# Shaping a minibinder against a DUF3244 protein

The target was a DUF3244 domain-containing protein from Bacteroidota.

Target sequence: MKKYLLITLLILATGVLARAQSSDPLVSNCVMSAGSNTRYLKDFRVQLGKGSSPGEMRYKAQISLWKNTKYRFSMCNSDDSEGQLILTIKDESNKVVLSSFDESTKKVYPFVDFICNKSGIYTLNYDFNEGNQGSGIGVVSMVK

Starting binder, 63 residues: QQQQEEEEKILKEYLRLKKKHPKLADEFMDQIIKKYFNQNGEPEFLSVKQFLELFKEFIKSKQ

Folding the sequences together gives this model.
């Protein structure tokens, strides 16, 4: 067995809890906006110029989610953002399981809750509504 | 940009291993979820890299 396995585990363990985002007011305010009944898990900083193609998902991230857990995905915009941050979540079969943007009404939801029924790796596709440029943050929390 | 590409590679490898070991993947999900919850029974954050490494270690332990 390779000796790096133990070192890798120690590095990952020390990095998980020490990297608080308290020095960024956008992050702090967005985390607080998720509600007192939530626990912060992760954030994603998204900054995009104007969209070049219809339907292009311009920012992708992957996250592991656990069965029987309720997650809150919060989206907050920087003050100078032209667009509103939106999220589409896809399962491992590339099926959409949740969206914060309603195409029929053009409504942008500032957060969406997801009850995970199957543990696995999910794709988070962030963009700004209607191809706008923008800047914002996506926060992932567990709902207690 | 580099993190997005790395995570896409991790997703592809996870799916490849899951297809190769479908029963072990099911067992992993059932067993590991309880092992990596905190003392309050709440899930911890795991990066997709950590998730994949745990799955690889689980597969090895069954060979």
């Amino acid at each position: 067995m390779k000796k790096y396995l133990l070192i890798t585990l120690l590095i990952l363990a020390t990095g998980v809890l020490a990297r608080a985002q308290s020095s960024d007011p956008l992050v702090s305010n967005c985390v607080m906006s998720a509600g007192s009944n939530t626990r912060y898990l992760k954030d994603f900083r998204v900054q995009l110029g104007k969209g070049s193609s219809p339907g292009e998902m311009r920012y992708k991230a992957q996250i592991s989610l656990w069965k029987n857990t309720k997650y809150r995905f919060s989206m907050c915009n920087s003050d100078d953002s032209e667009g509103q941050l939106i999220l589409t979540i896809k399962d491992e079969s590339n099926k959409v399981v949740l969206s914060s943007f309603d195409e029929s009404t053009k409504k942008v939801y500032p957060f969406v809750d997801f009850i995970c029924n199957k543990s696995g790796i999910y794709t988070l596709n962030y963009d700004f509504n209607e191809g706008n440029q923008g800047s914002g943050i996506g926060v992932v929390s567990m709902v207690k | 940009q580099q993190q997005q590409e790395e995570e896409e590679k991790i997703l592809k490898e996870y799916l490849r291993l899951k297809k190769k070991h479908p029963k072990l993947a099911d067992e992993f999900m059932d067993q590991i979820i309880k092992k990596y919850f905190n003392q309050n029974g709440e899930p911890e954050f795991l990066s997709v890299k950590q998730f994949l490494e745990l799955f690889k270690e689980f597969i090895k332990s069954k060979q």

The target's site spanned strands and loops, with hydrophobic Leu41, Ile63, Trp66 and Ile121, polar Gln62 and Ser64, and charged Arg39 and Glu92. The binder met it with three helices and the loop between helices 2 and 3. All structures and outcomes here were predicted by computation, and none was measured.

## 1. L11M/N38F/F51E

In the starting baseline, binder Leu11 touched target Gln62 and Ile121, Asn38 grazed target Arg39, and Phe51 covered target Ser64, Trp66 and Ile121. The variant showed reduced predicted binding. It could not be placed reliably, perhaps because Glu51 brought charge to a largely hydrophobic patch.

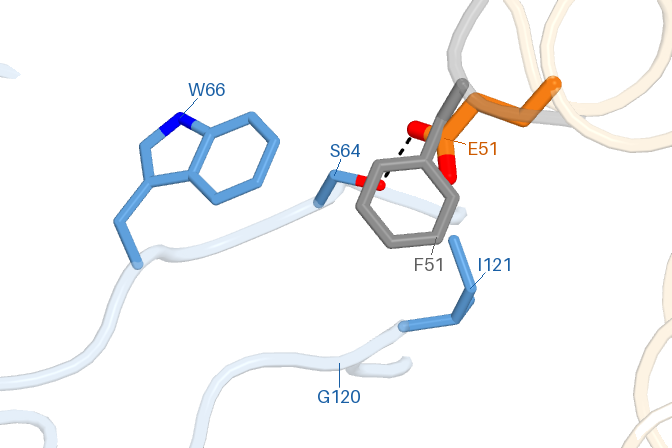
F51E with target Ser64, Trp66 and Ile121, showing the old side chain in gray, the new in orange and the target's residues in blue. Dashes in these pictures mark polar contacts in a single prediction; the text goes by what most predictions agree on, which may be fewer bonds.

## 2. L15E/K18R/I33T

Binder Leu15 and Lys18, in helix 1, met target Glu92, while Ile33, in helix 2, touched target Trp66 and Lys67. These substitutions were a predicted setback. The binder shifted: Arg18 kept the Glu92 salt bridge, Thr33 hydrogen-bonded to target Ser119, and Glu15 scarcely reached Glu92, possibly through repulsion.

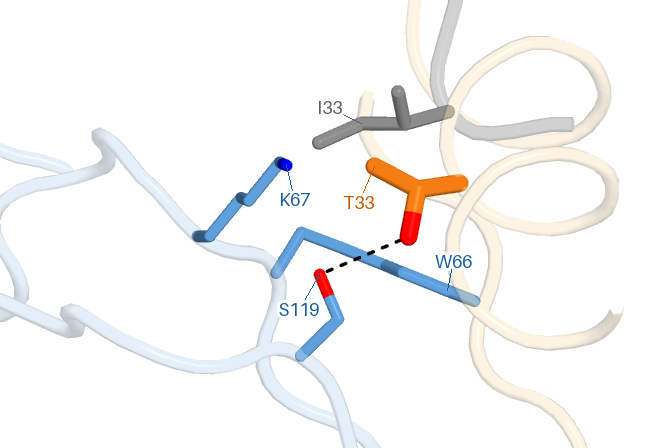
I33T with target Trp66, Lys67 and Ser119.

## 3. V48F/F51S/K60L

In helix 3, Val48 nestled against target Gln62, Ile63 and Ile121, Phe51 covered the neighboring patch, and binder Lys60 had no lasting contact. The variant was predicted to hold on far more loosely than the baseline. No dependable arrangement emerged; phenylalanine may have overfilled valine's space.

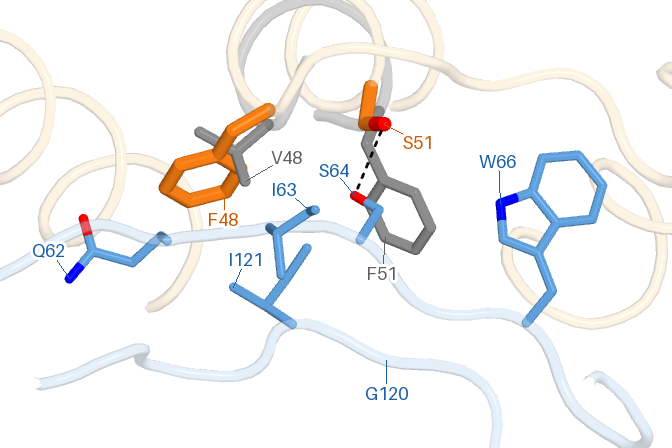
V48F/F51S with target Gln62, Ile63, Trp66 and Ile121.

## 4. Q31E/I32M/F51T

Binder Gln31 had no steady partner, Ile32 touched target Trp66, and Phe51 covered target Ser64, Trp66 and Ile121. The variant showed improved predicted binding and became the baseline. Thr51 hydrogen-bonded to Ser64 while still touching Ile121, whereas Glu31 and Met32 made no stable contact. Threonine's hydroxyl and methyl plausibly suited this mixed surface, though its contribution was not isolated.

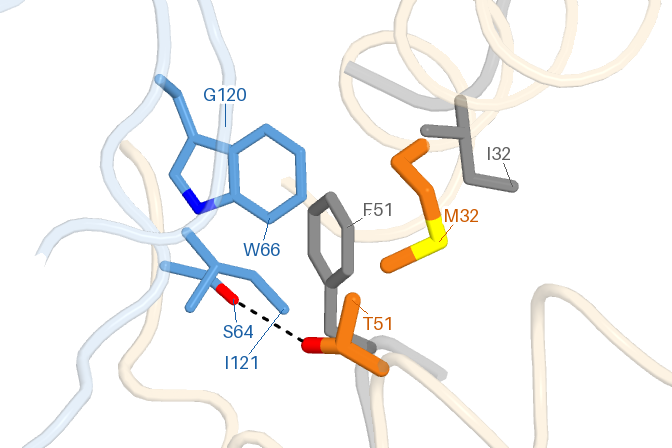
F51T/I32M with target Ser64, Trp66 and Ile121.

## 5. E8A/E42K/E44Q

Binder Glu8 grazed target Lys60 and Gln62, while loop residues Glu42 and Glu44 formed salt bridges with target Arg39. The substitutions were a large setback for modelled binding. Both bridges vanished and binder Lys42 lay against Arg39, suggesting that the loop's negative charge mattered.

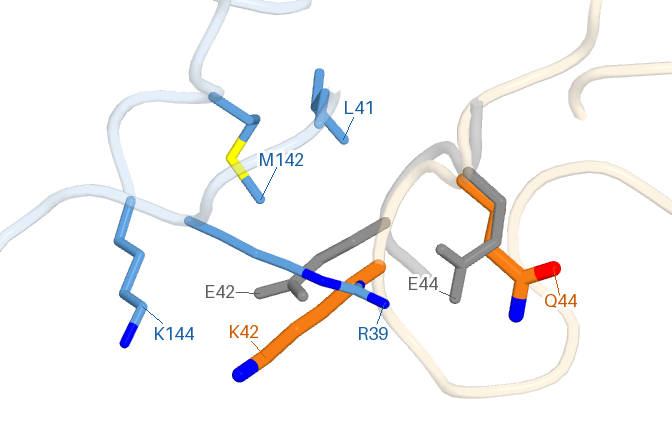
E42K/E44Q with target Arg39, Leu41 and Met142.

## 6. K18L/L46A/V48A

Binder Lys18 paired with target Glu92, Leu46 touched target Trp66, and Val48 met target Gln62 and Ile121. Afterwards, the predicted hold was far looser than the baseline's. The binder's position became uncertain, probably because a salt bridge and hydrophobic bulk were removed together.

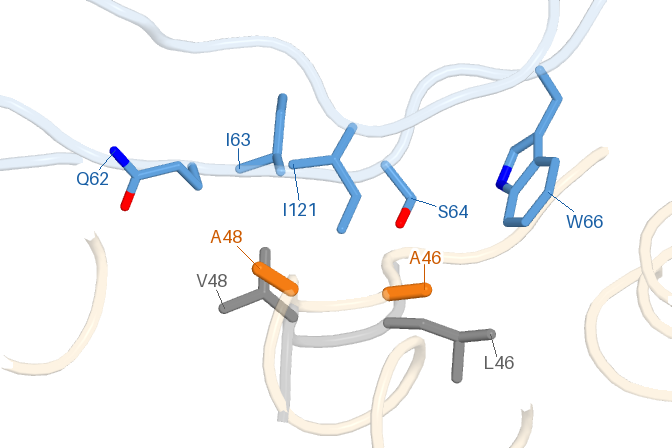
V48A/L46A with target Gln62, Trp66 and Ile121.

## 7. L11F/Y14F/T51F

Binder Leu11, Tyr14 and Thr51 all touched target Ile121, with Thr51 also bonded to target Ser64. The variant showed reduced computed binding. All three phenylalanines reached Ile121, and Phe51 added target Trp66 and Gly120, but the Ser64 hydrogen bond disappeared. Extra packing apparently did not repay the losses.

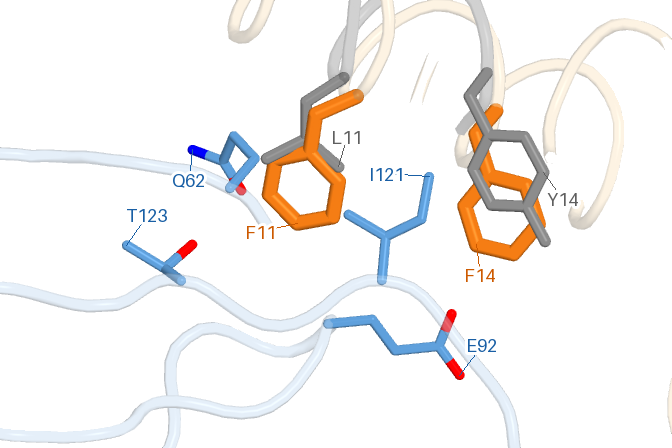
L11F/Y14F with target Gln62, Glu92 and Ile121.

## 8. I33F

Binder Ile33 rested against target Trp66. This single substitution was a predicted setback. Phe33 left Trp66 and only brushed target Lys67, suggesting that the rigid ring fitted poorly where the branched chain had sat.

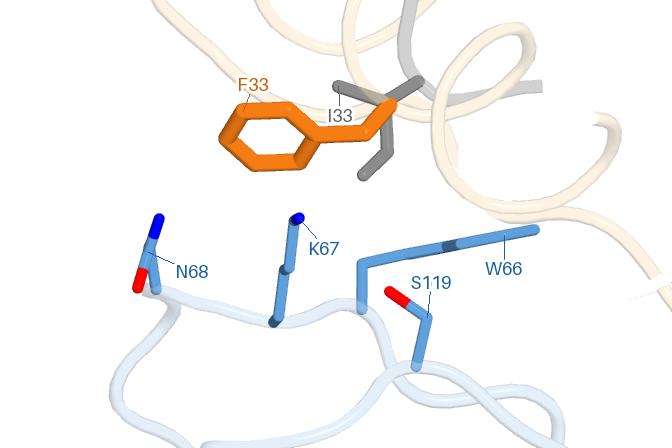
I33F with target Trp66 and Lys67.

## 9. S47P

Binder Ser47, just before helix 3, had no steady target contact. After S47P, the binder was predicted to hold on more tightly, and it became the baseline. Pro47 had no partner either, but Val48 gained target Ile63 and Glu7 regained a hydrogen bond to the backbone of target Gln62. Proline restricts backbone motion and may have steadied the helix entrance.

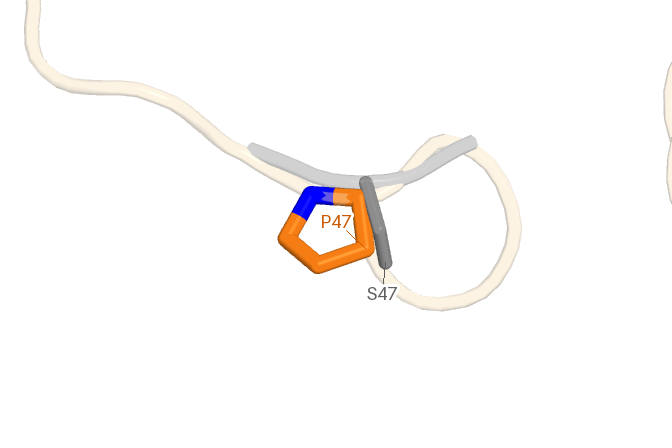
S47P, with no target residue near enough to draw.

## 10. Q4D/E44N/F45W

Binder Gln4 touched target Lys60, Glu44 paired with target Arg39, and Phe45 lay against target Lys42 and Ile63. The variant showed greatly reduced predicted binding. Trp45 added target Leu41 and Phe44, but Asp4 hardly reached Lys60 and Asn44 offered Arg39 only a hydrogen bond. Losing the salt bridge may have outweighed the larger ring's contacts.

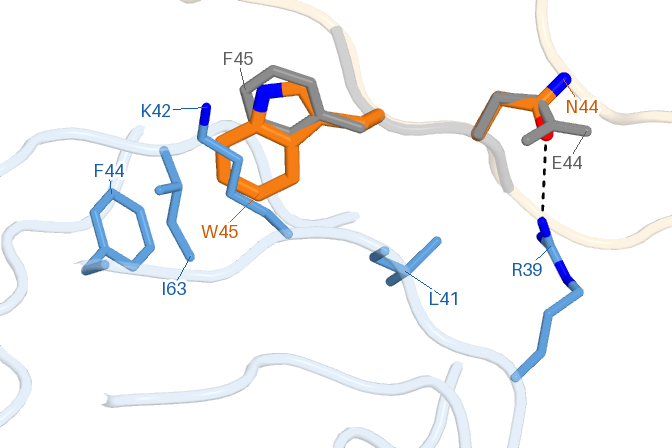
F45W/E44N with target Arg39, Leu41, Lys42, Phe44 and Ile63.

## 11. F45Y/L46I/F58Y

Binder Phe45 touched target Lys42 and Ile63, Leu46 now only grazed target Ser64 and Trp66, and Phe58 had no lasting contact. The substitutions were a predicted improvement and were carried forward. Tyr45 added target Leu41, while Ile46 and Tyr58 gained no partners. Binder Tyr14 and Met29 formed hydrogen bonds to target Glu92 and Ser119, respectively, so the benefit may have been spread across the interface.

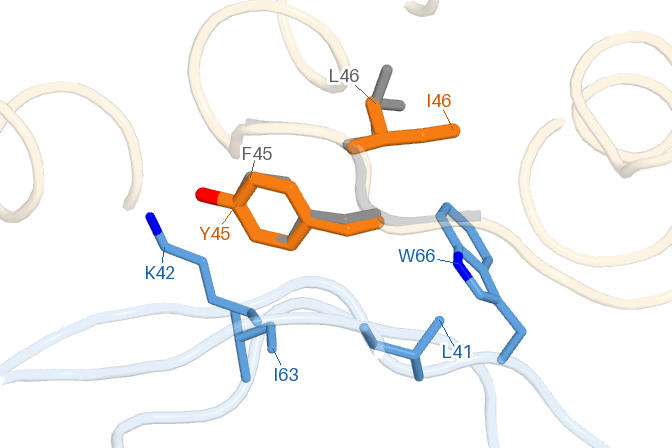
F45Y/L46I with target Leu41, Lys42, Ile63 and Trp66.

## 12. K18E/D30Q/P43K

Binder Lys18 paired with target Glu92, Asp30 grazed target Lys67 and Ser119, and Pro43 met target Arg39, Trp66, Thr69 and Met142. The modelled hold became far looser than the baseline's. Lys43 kept proline's partners, but Glu18 put negative charge beside Glu92, a likely contributor to the loss.

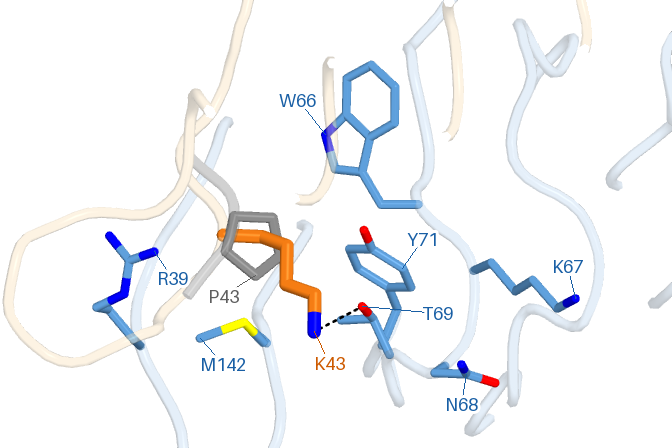
P43K with target Arg39, Trp66, Thr69 and Met142.

## 13. D30E/P43I/V48R

Binder Asp30 and Pro43 had those same contacts, and Val48 sat against target Gln62, Ile63 and Ile121. The variant showed sharply reduced predicted binding. With no trustworthy placement, the cause remained uncertain; burying arginine's charge or losing proline's rigidity could each have contributed.

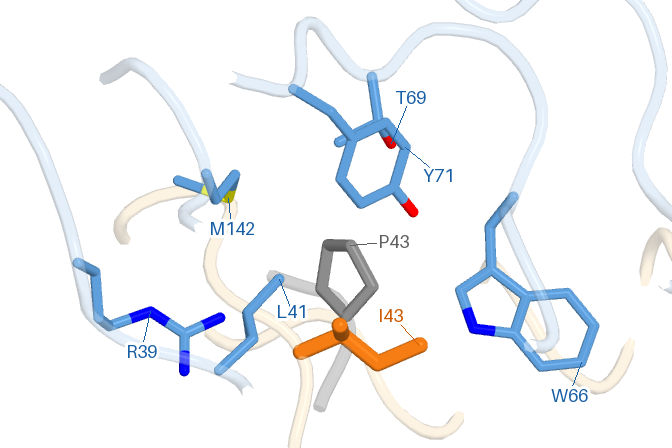
P43I laid onto the earlier design's pose, with target Arg39, Trp66, Thr69 and Met142.

## 14. Q39K

Gln39, in the binder's loop, had no steady target partner. Q39K was neutral for predicted binding and was not kept. Lys39 also found no partner, which probably explained the tolerance, although binder Tyr14 lost its bond to target Glu92.

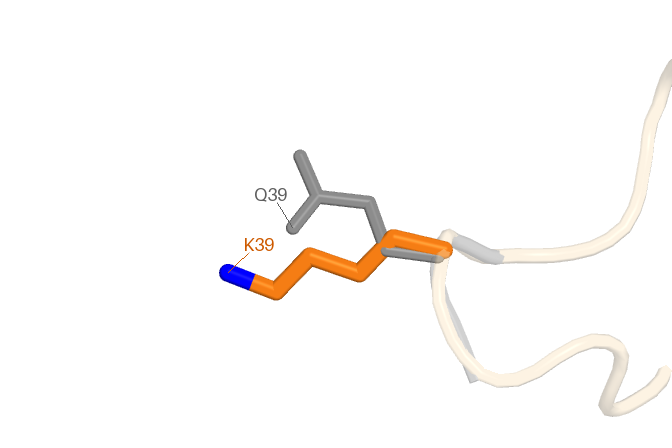
Q39K, with no target residue near enough to draw.

## 15. E42Y/E44R/Y45M

Binder Glu42 and Glu44 paired with target Arg39, and Tyr45 covered target Leu41, Lys42 and Ile63. The variant was expected to hold on far more loosely than the baseline. Both salt bridges disappeared, as did binder Pro43's backbone bond to Arg39, and Met45 missed Lys42. As in design 5, losing the acids seemed costly.

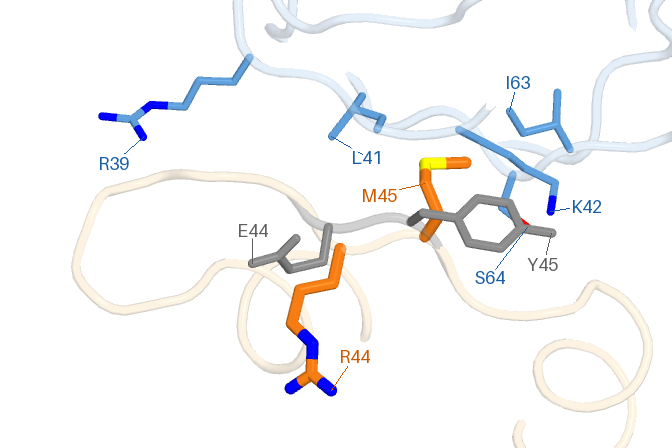
Y45M/E44R with target Arg39, Leu41, Lys42 and Ile63.

## 16. L11R/Y14K/K18S

In helix 1, Leu11 touched target Gln62 and Ile121, while Tyr14 and Lys18 engaged target Glu92. The variant showed essentially unchanged predicted binding, and the baseline stayed. Lys14 took over the Glu92 salt bridge, Arg11 hydrogen-bonded to Gln62, and both touched Ile121. Their long chains apparently preserved packing while relocating the charge.

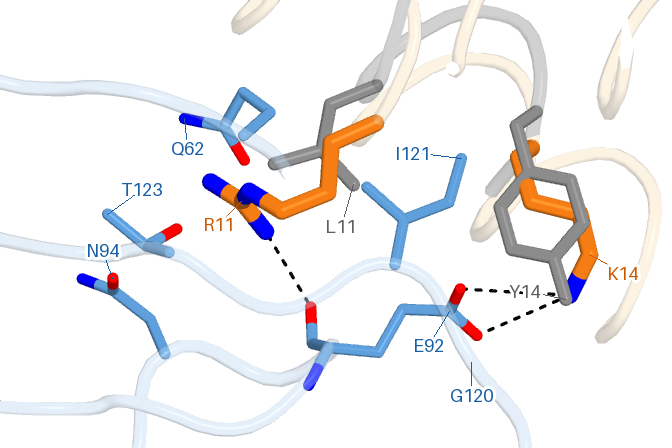
L11R/Y14K with target Gln62, Glu92 and Ile121.

## 17. I33T/Y45F/T51L

Binder Ile33 touched target Trp66, Tyr45 covered target Leu41, Lys42 and Ile63, and Thr51 bonded to target Ser64. The substitutions were a computed setback. Thr33 traded Trp66 for target Ser119, Phe45 lost Leu41, and Leu51 exchanged the Ser64 bond for contact with target Ile121. Any of these might have contributed.

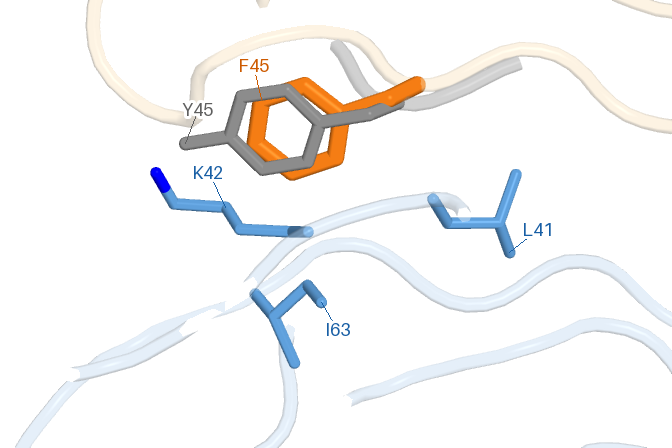
Y45F with target Leu41, Lys42 and Ile63.

## 18. E7A

Binder Glu7, in helix 1, hydrogen-bonded to the backbone of target Gln62. After E7A, the predicted hold was looser than the baseline's. Ala7 merely grazed Gln62, and its side chain's inability to accept that bond was the likely reason.

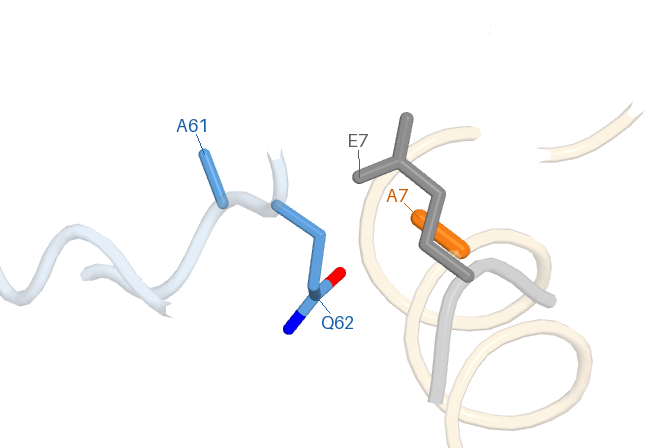
E7A with target Ala61 and Gln62.

## What the predictions favored

Design 11 was best overall, carrying Q31E/I32M/F45Y/L46I/S47P/F51T/F58Y. Its predicted binding was far better than the starting binder's, with a confidently modelled interface.

Final sequence: QQQQEEEEKILKEYLRLKKKHPKLADEFMDEMIKKYFNQNGEPEYIPVKQTLELFKEYIKSKQ

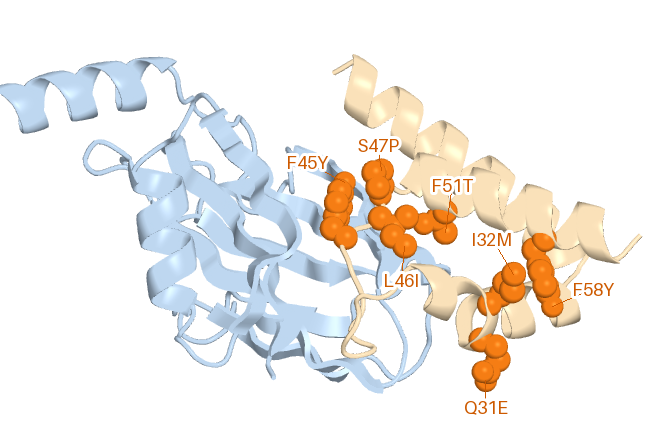
The final complex, with the target pale blue, the binder pale orange and side chains differing from the start as orange spheres.

Because most substitutions came in groups, most preferences were inferred. In the binder's loop, the predictions favored acids at 42 and 44 facing target Arg39, proline at 43, and tyrosine at 45 over target Leu41, Lys42 and Ile63. In helix 3, they favored compact, hydrophobic Val48 against target Ile63 and Ile121, and Thr51 bonding to target Ser64. Target Glu92 suited a positive partner, from binder position 18 or 14.

Single substitutions gave the clearest support to binder Glu7, Ile33 beside target Trp66, and Pro47, which helped without steady contact. The predictions disfavored removing the loop's acids, placing acids near target Glu92, resizing or charging position 48, and adding aromatic bulk merely to gain contacts.